# Mutating a minibinder against UPF0146 protein PYRAB01940

The target is UPF0146 protein PYRAB01940 from Pyrococcus abyssi.

Target sequence: MIEVAEFIAREVKKGKVIEVGIGFYTRIAKRLKELGFDVLAIDINKDAVVNAKNSGLNAEVDDIFNPNISLYMGAKAIYSIRPTPEMMNYILKISKAVKVPAYIVPLTGDPVPQGMKLITYRGIPIYKWEP

Starting binder: SARERRRFLLAKPGYDILSHIEDDAAELERTGGRSPETIARARADLARFKALIREVRAEGFPSLVAYYERKLALAKARMPPDVAREVERLLAES

Modelled complex:
């Protein structure tokens, strides 16, 4: 799974990237920060946000079902690790609104959202959308 | 809607545990099921997931329970027999 950070870094090069639904798994975001990215972690769960901050990440509480769009402005990409299928649709909606690429790593057997395409990076399935 | 929001708040922790279960299964597959530490972690993750399935069912989201049961069954195929039997017990109890 850490390879996903390397994939994002290859696609984006530099700048602000946003992880939606970070939960308590911070390794990918921390790796991107080590690679020089400005990483913002997002979760609706306050405890997940506190955990991310304690891990040295910039993090904010936000509900992607009713998002504060200003949080996503200036991003070069939005990515999410194993979001629910319902979350995938809202992540894509945000990415379209702010005109930045979306990258989603699914659970095995999850559907590809309409408008995204499946790619594979080092054996890892990734759903991709570009403006 | 409030119901969609409640479903989301209940579902996301389950997806986090499922992500760990998929990683555990992949590690067990790569190591031929020979890591006692990975087996122990898989059992702990399954116990946490069982508790979450009961909560999601009690909150009235049977479609989400069915979805989780399907994902757990997919992960079972990659696990050692003793861990796979725990998956079977979890599915039978729900």
């Amino acid at each position: 799974m850490i390879e996903v950070a390397e994939f994002i870094a290859r696609e984006v090069k530099k700048g602000k990237v946003i992880e939606v639904g970070i939960g308590f798994y911070t390794r990918i975001a921390k790796r991107l920060k080590e690679l020089g990215f400005d990483v913002l972690a997002i979760d609706i769960n306050k405890d997940a946000v506190v955990n991310a901050k304690n891990s040295g990440l910039n993090a904010e509480v936000d509900d992607i079902f009713n998002p504060n769009i200003s949080l996503y402005m200036g991003a070069k990409a939005i990515y999410s690790i194993r979001p629910t299928p319902e979350m995938m649709n809202y992540i894509l909606k945000i990415s379209k609104a702010v005109k930045v690429p979306a990258y989603i790593v699914p659970l095995t057997g999850d559907p590809v959202p309409q408008g995204m395409k499946l790619i594979t990076y080092r054996g890892i399935p990734i759903y991709k959308w570009e403006p | 809607s409030a119901r969609e929001r409640r479903r989301f708040l209940l579902a996301k922790p389950g997806y986090d545990i499922l992500s760990h279960i998929e990683d555990d299964a992949a590690e067990l597959e790569r190591t031929g099921g020979r890591s006692p530490e990975t087996i122990a972690r898989a059992r702990a993750d399954l116990a946490r997931f069982k508790a979450l399935i009961r909560e999601v069912r009690a909150e009235g989201f049977p479609s989400l329970v069915a979805y989780y049961e399907r994902k757990l069954a997919l992960a079972k195929a990659r696990m050692p027999p003793d861990v796979a039997r725990e998956v079977e017990r979890l599915l039978a109890e729900s």

All structures and binding effects described here are computed predictions, not measurements.

## Lys12→Tyr

In which direction does Lys12→Tyr, in the binder's first helix, shift affinity?

Result: Upward; predicted affinity rises. Lys12 hydrogen-bonds to the target's Gly21 backbone and rests against its Met87. With tyrosine, the binder repositions and the new residue only grazes target Asn45, so these contacts do not explain the gain. This mutant becomes the parent, the best design so far and the base for further mutations.

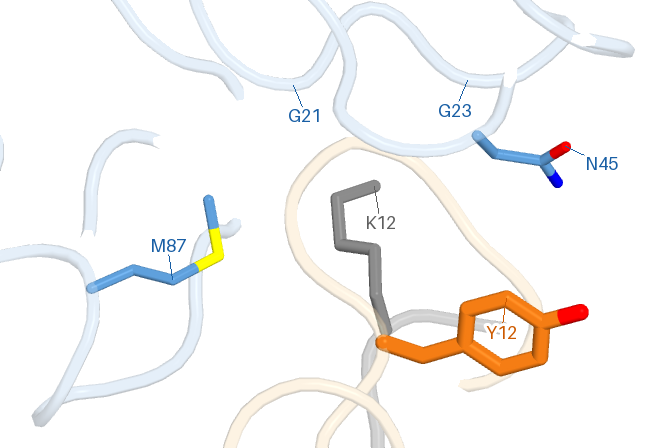
Lys12→Tyr, with the old side chain gray, the new one orange, and target Gly21, Gly23, Asn45 and Met87 blue. These views use one predicted model apiece and draw its polar contacts as dashes; the text counts only contacts that most of the models share.

## Glu22→Ile and Gly33→Leu

Is Glu22→Ile in helix 1, with Gly33→Leu in a loop, likely to hurt the interaction?

Result: Yes, it likely hurts badly. Glu22 forms a salt bridge with target Arg82 and hydrogen-bonds to the side chain and backbone of target Thr108. Isoleucine can do neither, and the mutant has no reliable placement on the target. Gly33 makes no lasting contact, but this pair cannot separate the two effects.

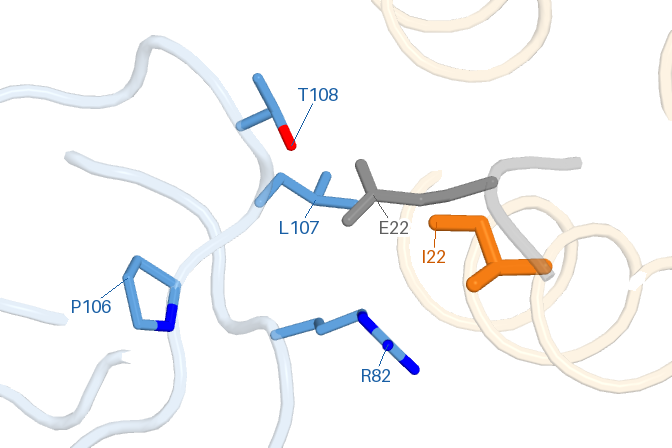
Glu22→Ile beside target Arg82, Leu107 and Thr108.

## Phe8→Val and Pro13→Trp

Do Phe8→Val and Pro13→Trp, both in helix 1, weaken or strengthen the association?

Result: They are predicted to weaken it greatly. Neither original residue holds a steady contact in the parent. In the repositioned mutant, Val8 meets target Phe65 and Trp13 brushes target Asn45, while binder Leu74 leaves target Thr108. The contacts offer no clear reason for so large a loss.

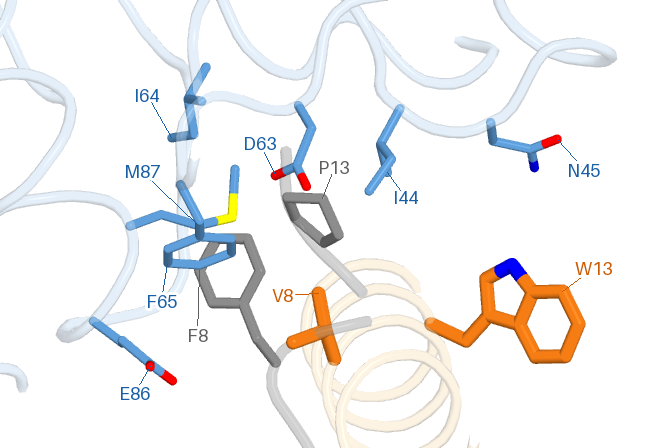
Phe8→Val and Pro13→Trp near target Ile44, Asn45, Phe65 and Met87.

## Tyr68→Leu

Which way does Tyr68→Leu, in helix 3, move affinity?

Result: Downward; affinity likely drops. Neither side chain steadily touches the target, yet the binder shifts, losing salt bridges from its Arg7 and Glu22 to target Glu86 and Arg82, respectively. New contacts with target Glu86 apparently fail to compensate. The effect may be indirect, through the binder's own packing.

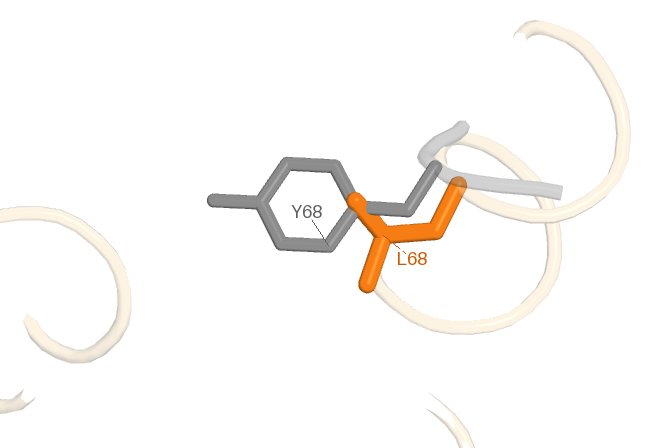
Tyr68→Leu, with no target residue close enough to draw.

## Glu22→Ile

Is Glu22→Ile on its own likely to harm binding?

Result: Yes, predicted binding suffers severely, and again no dependable complex emerges. The loop mutation is therefore unnecessary for the earlier loss. Target Arg82 and Thr108 probably need the carboxylate, which offers both negative charge and hydrogen-bond acceptors.

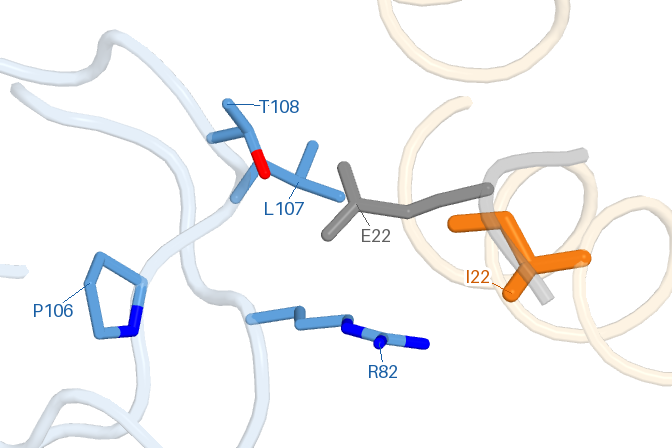
Glu22→Ile with target Arg82, Pro106, Leu107 and Thr108.

## Pro13→Glu and Asp16→Gln

Does combining Pro13→Glu and Asp16→Gln in helix 1 loosen or tighten the association?

Result: It is predicted to tighten it. Position 13 stays without steady contact, while Gln16, unlike aspartate, lightly reaches target Gly23 and Asp43. The binder resettles, and its Tyr12 now lies against target Asp43 and Met87 and hydrogen-bonds to the target's Gly21 backbone. Replacing proline may relax the helix, and removing a negative charge near target Asp43 may ease repulsion, but neither effect is isolated. Both mutations join the parent.

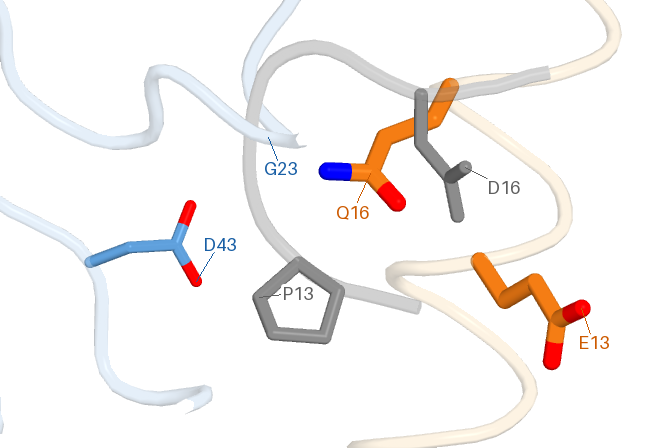
Pro13→Glu and Asp16→Gln near target Gly23 and Asp43, with the old binder laid onto the new pose.

## Tyr15→Thr and Glu22→Ser

In which direction do Tyr15→Thr and Glu22→Ser, in helix 1, shift affinity?

Result: Downward; affinity likely drops sharply. Tyr15 spreads across target Pro83, Thr84, Pro85 and Leu107 and hydrogen-bonds to target Asp110; threonine keeps only Thr84 and Leu107. Ser22 loses glutamate's salt bridge and hydrogen bonds. Both replacements look too short to fill their sites, though their shares of the loss are unknown.

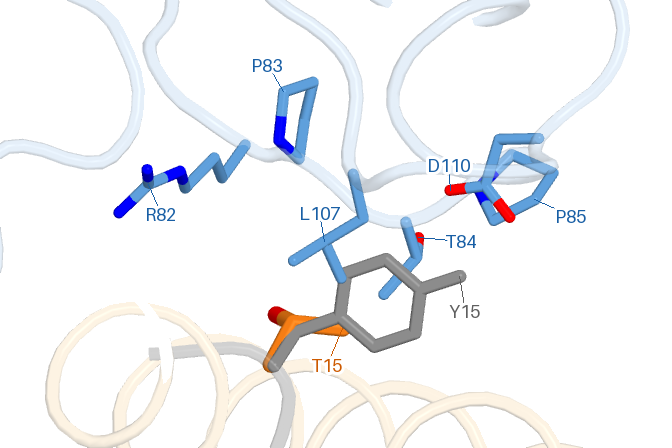
Tyr15→Thr against target Pro83, Thr84, Pro85, Leu107 and Asp110.

## His20→Met

Would His20→Met, in helix 1, hurt the interaction?

Result: No, it probably stays about the same. His20 only skims target Tyr25 and methionine makes no lasting contact, so little seems to be at stake. The parent keeps histidine.

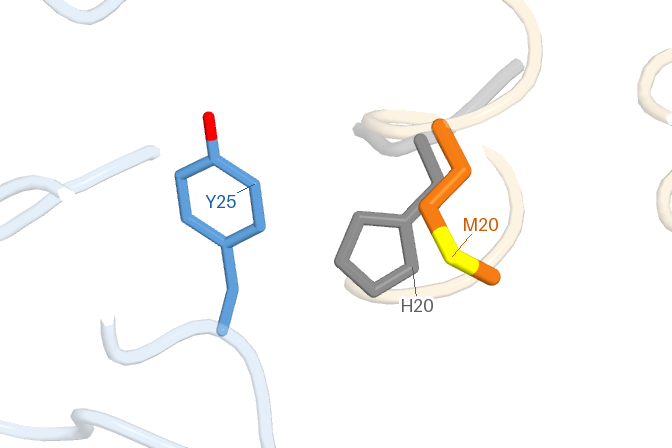
His20→Met near target Tyr25.

## Tyr12→His

Does Tyr12→His, in helix 1, weaken or strengthen the association?

Result: It greatly weakens the modelled association. Histidine still touches target Gly21 and Met87 but lacks tyrosine's hydrogen bonds to target Asp43 and the Gly21 backbone. Further along, binder Glu22 loses its salt bridge to target Arg82. The longer, hydroxyl-tipped side chain may help seat the whole helix.

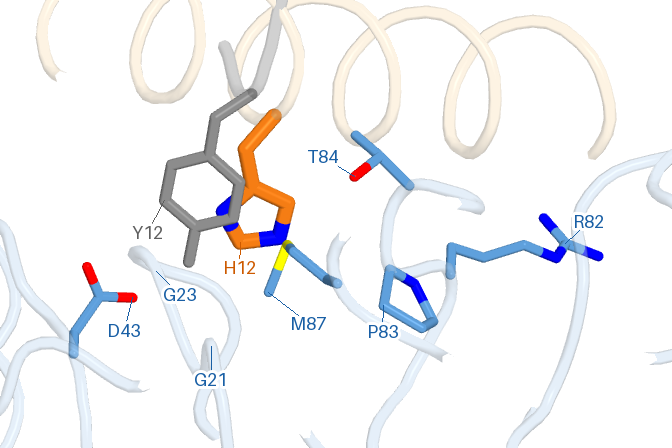
Tyr12→His among target Gly21, Asp43 and Met87.

## Leu9→Trp, Tyr15→Asn and Lys71→Tyr

Where does affinity go with Leu9→Trp and Tyr15→Asn in helix 1, plus Lys71→Tyr in helix 3?

Result: Neither up nor down; it is likely about unchanged. Trp9 lies against target Ile44 and Asn45, where leucine hardly reaches Ile44. Asn15 trades most of the ring's packing for hydrogen bonds to the target backbone at Arg82 and Pro83. Tyr71 gives up lysine's salt bridge to target Asp110 and leans on target Leu107 and Thr108. Gains and losses may cancel, and the parent is retained.

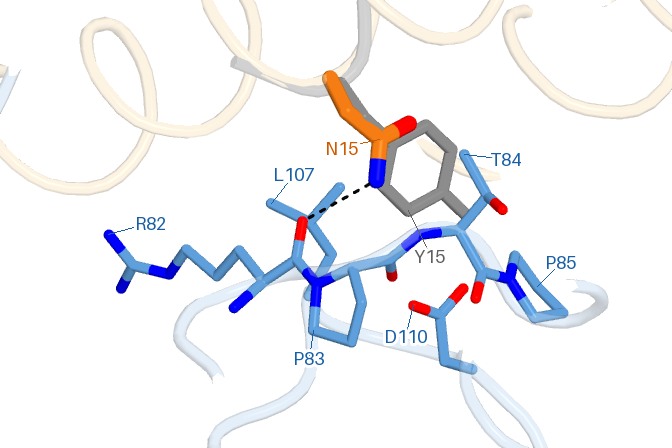
Tyr15→Asn beside target Arg82, Pro83 and Thr84.

## Ser19→Tyr, Arg48→Val and Leu74→Met

Are Ser19→Tyr, Arg48→Val and Leu74→Met, in helices 1, 2 and 3 respectively, likely to hurt binding?

Result: Yes, they likely hurt it badly, leaving no trustworthy bound arrangement. In the parent, Ser19 nestles against target Arg82 and hydrogen-bonds to it, whereas Arg48 has no steady contact and Leu74 merely brushes target Thr108. Crowding by the ring at position 19 is a plausible but unproven cause.

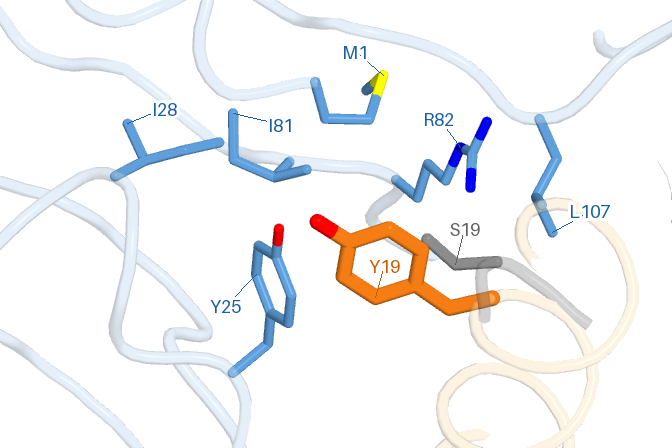
Ser19→Tyr near target Met1, Tyr25 and Arg82.

## Gln16→Tyr, Glu22→Tyr and Arg48→Met

Do Gln16→Tyr and Glu22→Tyr in helix 1, with Arg48→Met in helix 2, weaken or strengthen the association?

Result: They are expected to weaken it drastically, and the mutant cannot be placed with confidence. The parent's Gln16 touches the target only lightly, and its Arg48 has no stable contact. Losing the Glu22 carboxylate from target Arg82 and Thr108 is the likeliest explanation, consistent with Glu22→Ile.

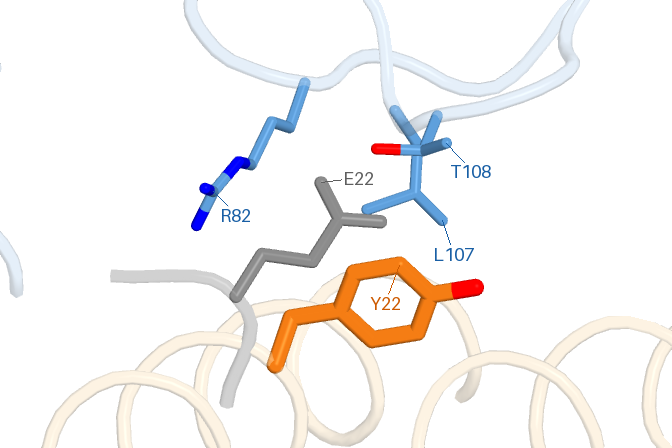
Glu22→Tyr beside target Arg82, Leu107 and Thr108.

## Phe8→Tyr, Ser19→Trp and Asp45→Met

Which way does affinity move with Phe8→Tyr and Ser19→Trp in helix 1, plus Asp45→Met in helix 2?

Result: Steeply downward in the prediction, with no convincing complex. Tyr8 adds a hydroxyl where this parent's Phe8 meets the target's nonpolar Ile44, Phe65 and Met87. Trp19 puts bulk where serine fits against target Arg82. Either could be responsible; binder Asp45 has no regular contact to lose.

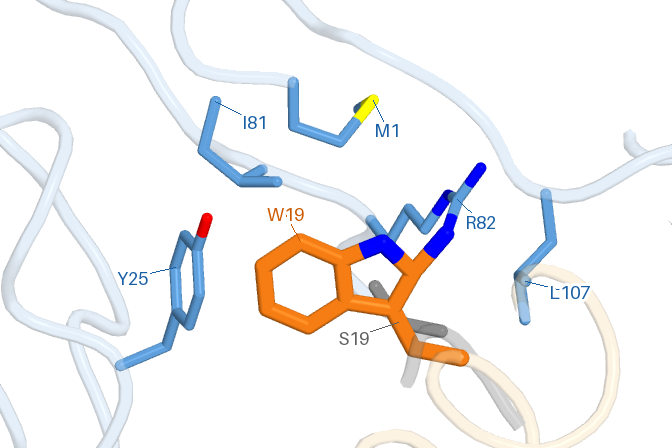
Ser19→Trp near target Tyr25, Ile81 and Arg82.

## Ala11→Asn and Tyr15→Arg

Would Ala11→Asn and Tyr15→Arg, both in helix 1, damage the interaction?

Result: Yes, the predicted damage is large. Asn11, like alanine, makes only glancing contact. Arg15 forms a salt bridge with target Asp110 but loses tyrosine's packing against target Pro83 and Pro85, and binder Lys71 loses its own bridge to that aspartate. The new charge pair may simply displace an existing one.

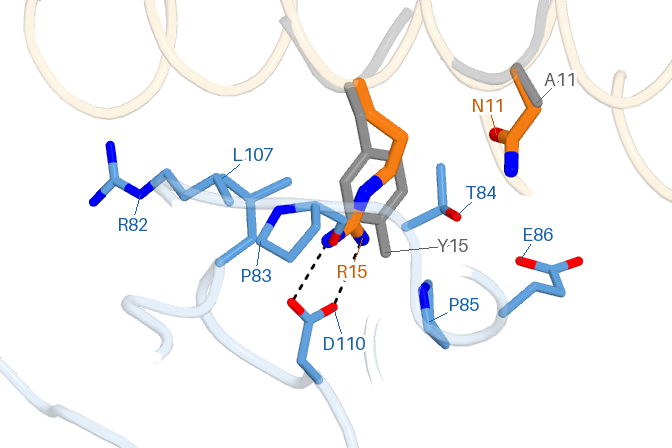
Tyr15→Arg and Ala11→Asn near target Thr84, Glu86 and Asp110.

## Ala11→Leu

Does Ala11→Leu, in helix 1, weaken or strengthen the association?

Result: It is predicted to strengthen it. Alanine scarcely reaches target Thr84, while leucine settles against it. The longer nonpolar side chain probably fills spare room at the interface. Leu11 enters the parent.

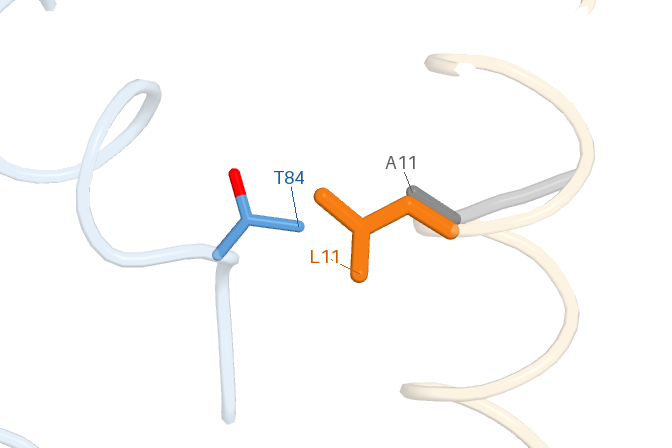
Ala11→Leu beside target Thr84.

## Tyr68→Leu, Lys71→Leu and Arg89→Lys

In which direction do Tyr68→Leu and Lys71→Leu in helix 3, with Arg89→Lys in helix 4, shift affinity?

Result: Upward; affinity likely rises slightly. Leu71 keeps contact with target Leu107 but drops lysine's bonds to target Asp110 and the Thr108 backbone, suggesting that these are dispensable. Positions 68 and 89 have no steady contact before or after. Tyr68→Leu alone is unfavorable in an earlier parent, so context may matter, and the contacts do not explain the gain. All three mutations carry forward.

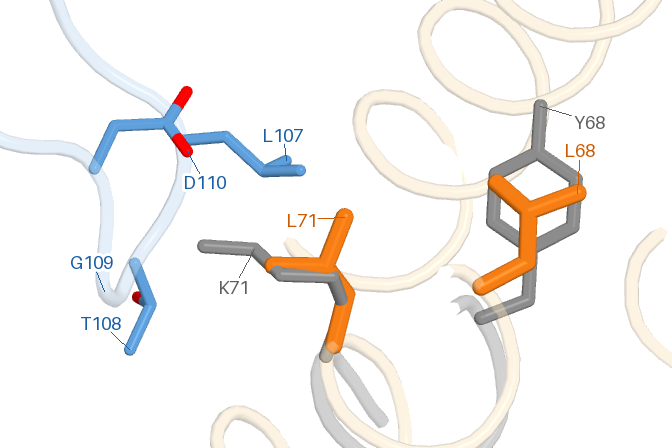
Lys71→Leu and Tyr68→Leu with target Leu107, Thr108 and Asp110.

## Ser63→Arg

Is Ser63→Arg, in helix 3, likely to hurt the interaction?

Result: No, it probably stays much the same. Neither residue engages the target steadily, so the added charge apparently finds no partner there. The parent keeps serine.

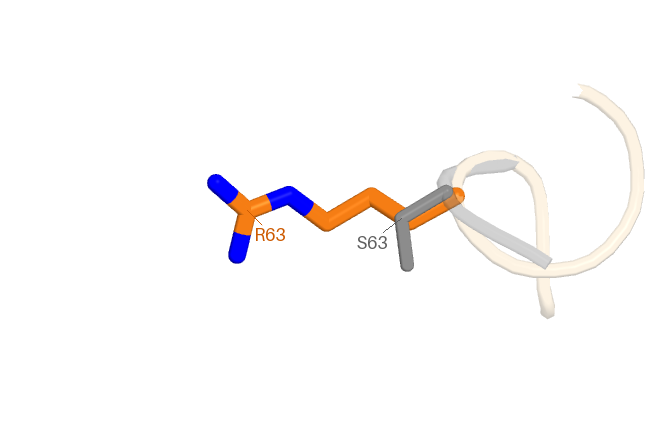
Ser63→Arg, with no target residue near enough to show.

## Glu27→Asp and Glu88→Asp

Do Glu27→Asp in helix 1 and Glu88→Asp in helix 4 weaken or strengthen the association?

Result: Neither; predicted binding is about the same. Both mutations shorten a side chain while keeping its charge, at positions without lasting target contact. Neither is kept.

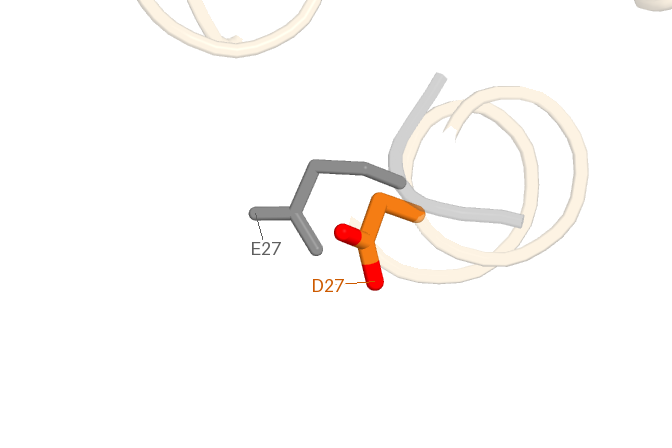
Glu27→Asp, with no target residue within drawing range.

## The final design and what the target wants

The best design carries Ala11→Leu, Lys12→Tyr, Pro13→Glu, Asp16→Gln, Tyr68→Leu, Lys71→Leu and Arg89→Lys. It is predicted to bind far better than the starting design, through a confidently modelled interface.

Final binder: SARERRRFLLLYEGYQILSHIEDDAAELERTGGRSPETIARARADLARFKALIREVRAEGFPSLVAYLERLLALAKARMPPDVAREVEKLLAES

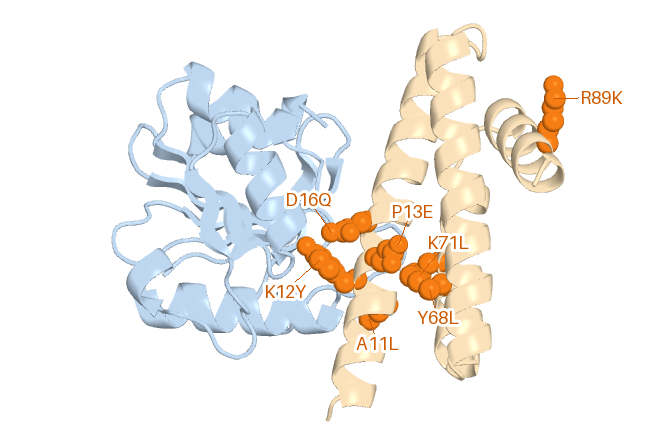
The whole final complex, with the target pale blue, the binder pale orange and side chains that differ from the start as orange spheres.

The predictions favor a binder whose first helix carries the interface. The clearest preference is for glutamate at position 22, linking target Arg82 and Thr108; every mutant replacing it fares far worse. Binder Ser19 and Asp23 also hold that arginine, and large aromatics at position 19 seem best avoided, although they appear only alongside other mutations.

Earlier in the helix, the predictions favor leucine at 11 against target Thr84, and tyrosine over lysine or histidine at 12, beside target Asp43 and Met87. Binder Glu13 and Gln16 are favored as a pair. Phe8, on target Phe65 and Met87, looks worth keeping. So does Tyr15, across target Pro83 to Pro85, although asparagine is tolerated there in one combination.

In helix 3, the predictions accept an uncharged side chain at 71 against target Leu107. They offer little reason to alter polar positions away from the target, and they warn against any mutation, even a distant one, that pulls binder Glu22 off target Arg82.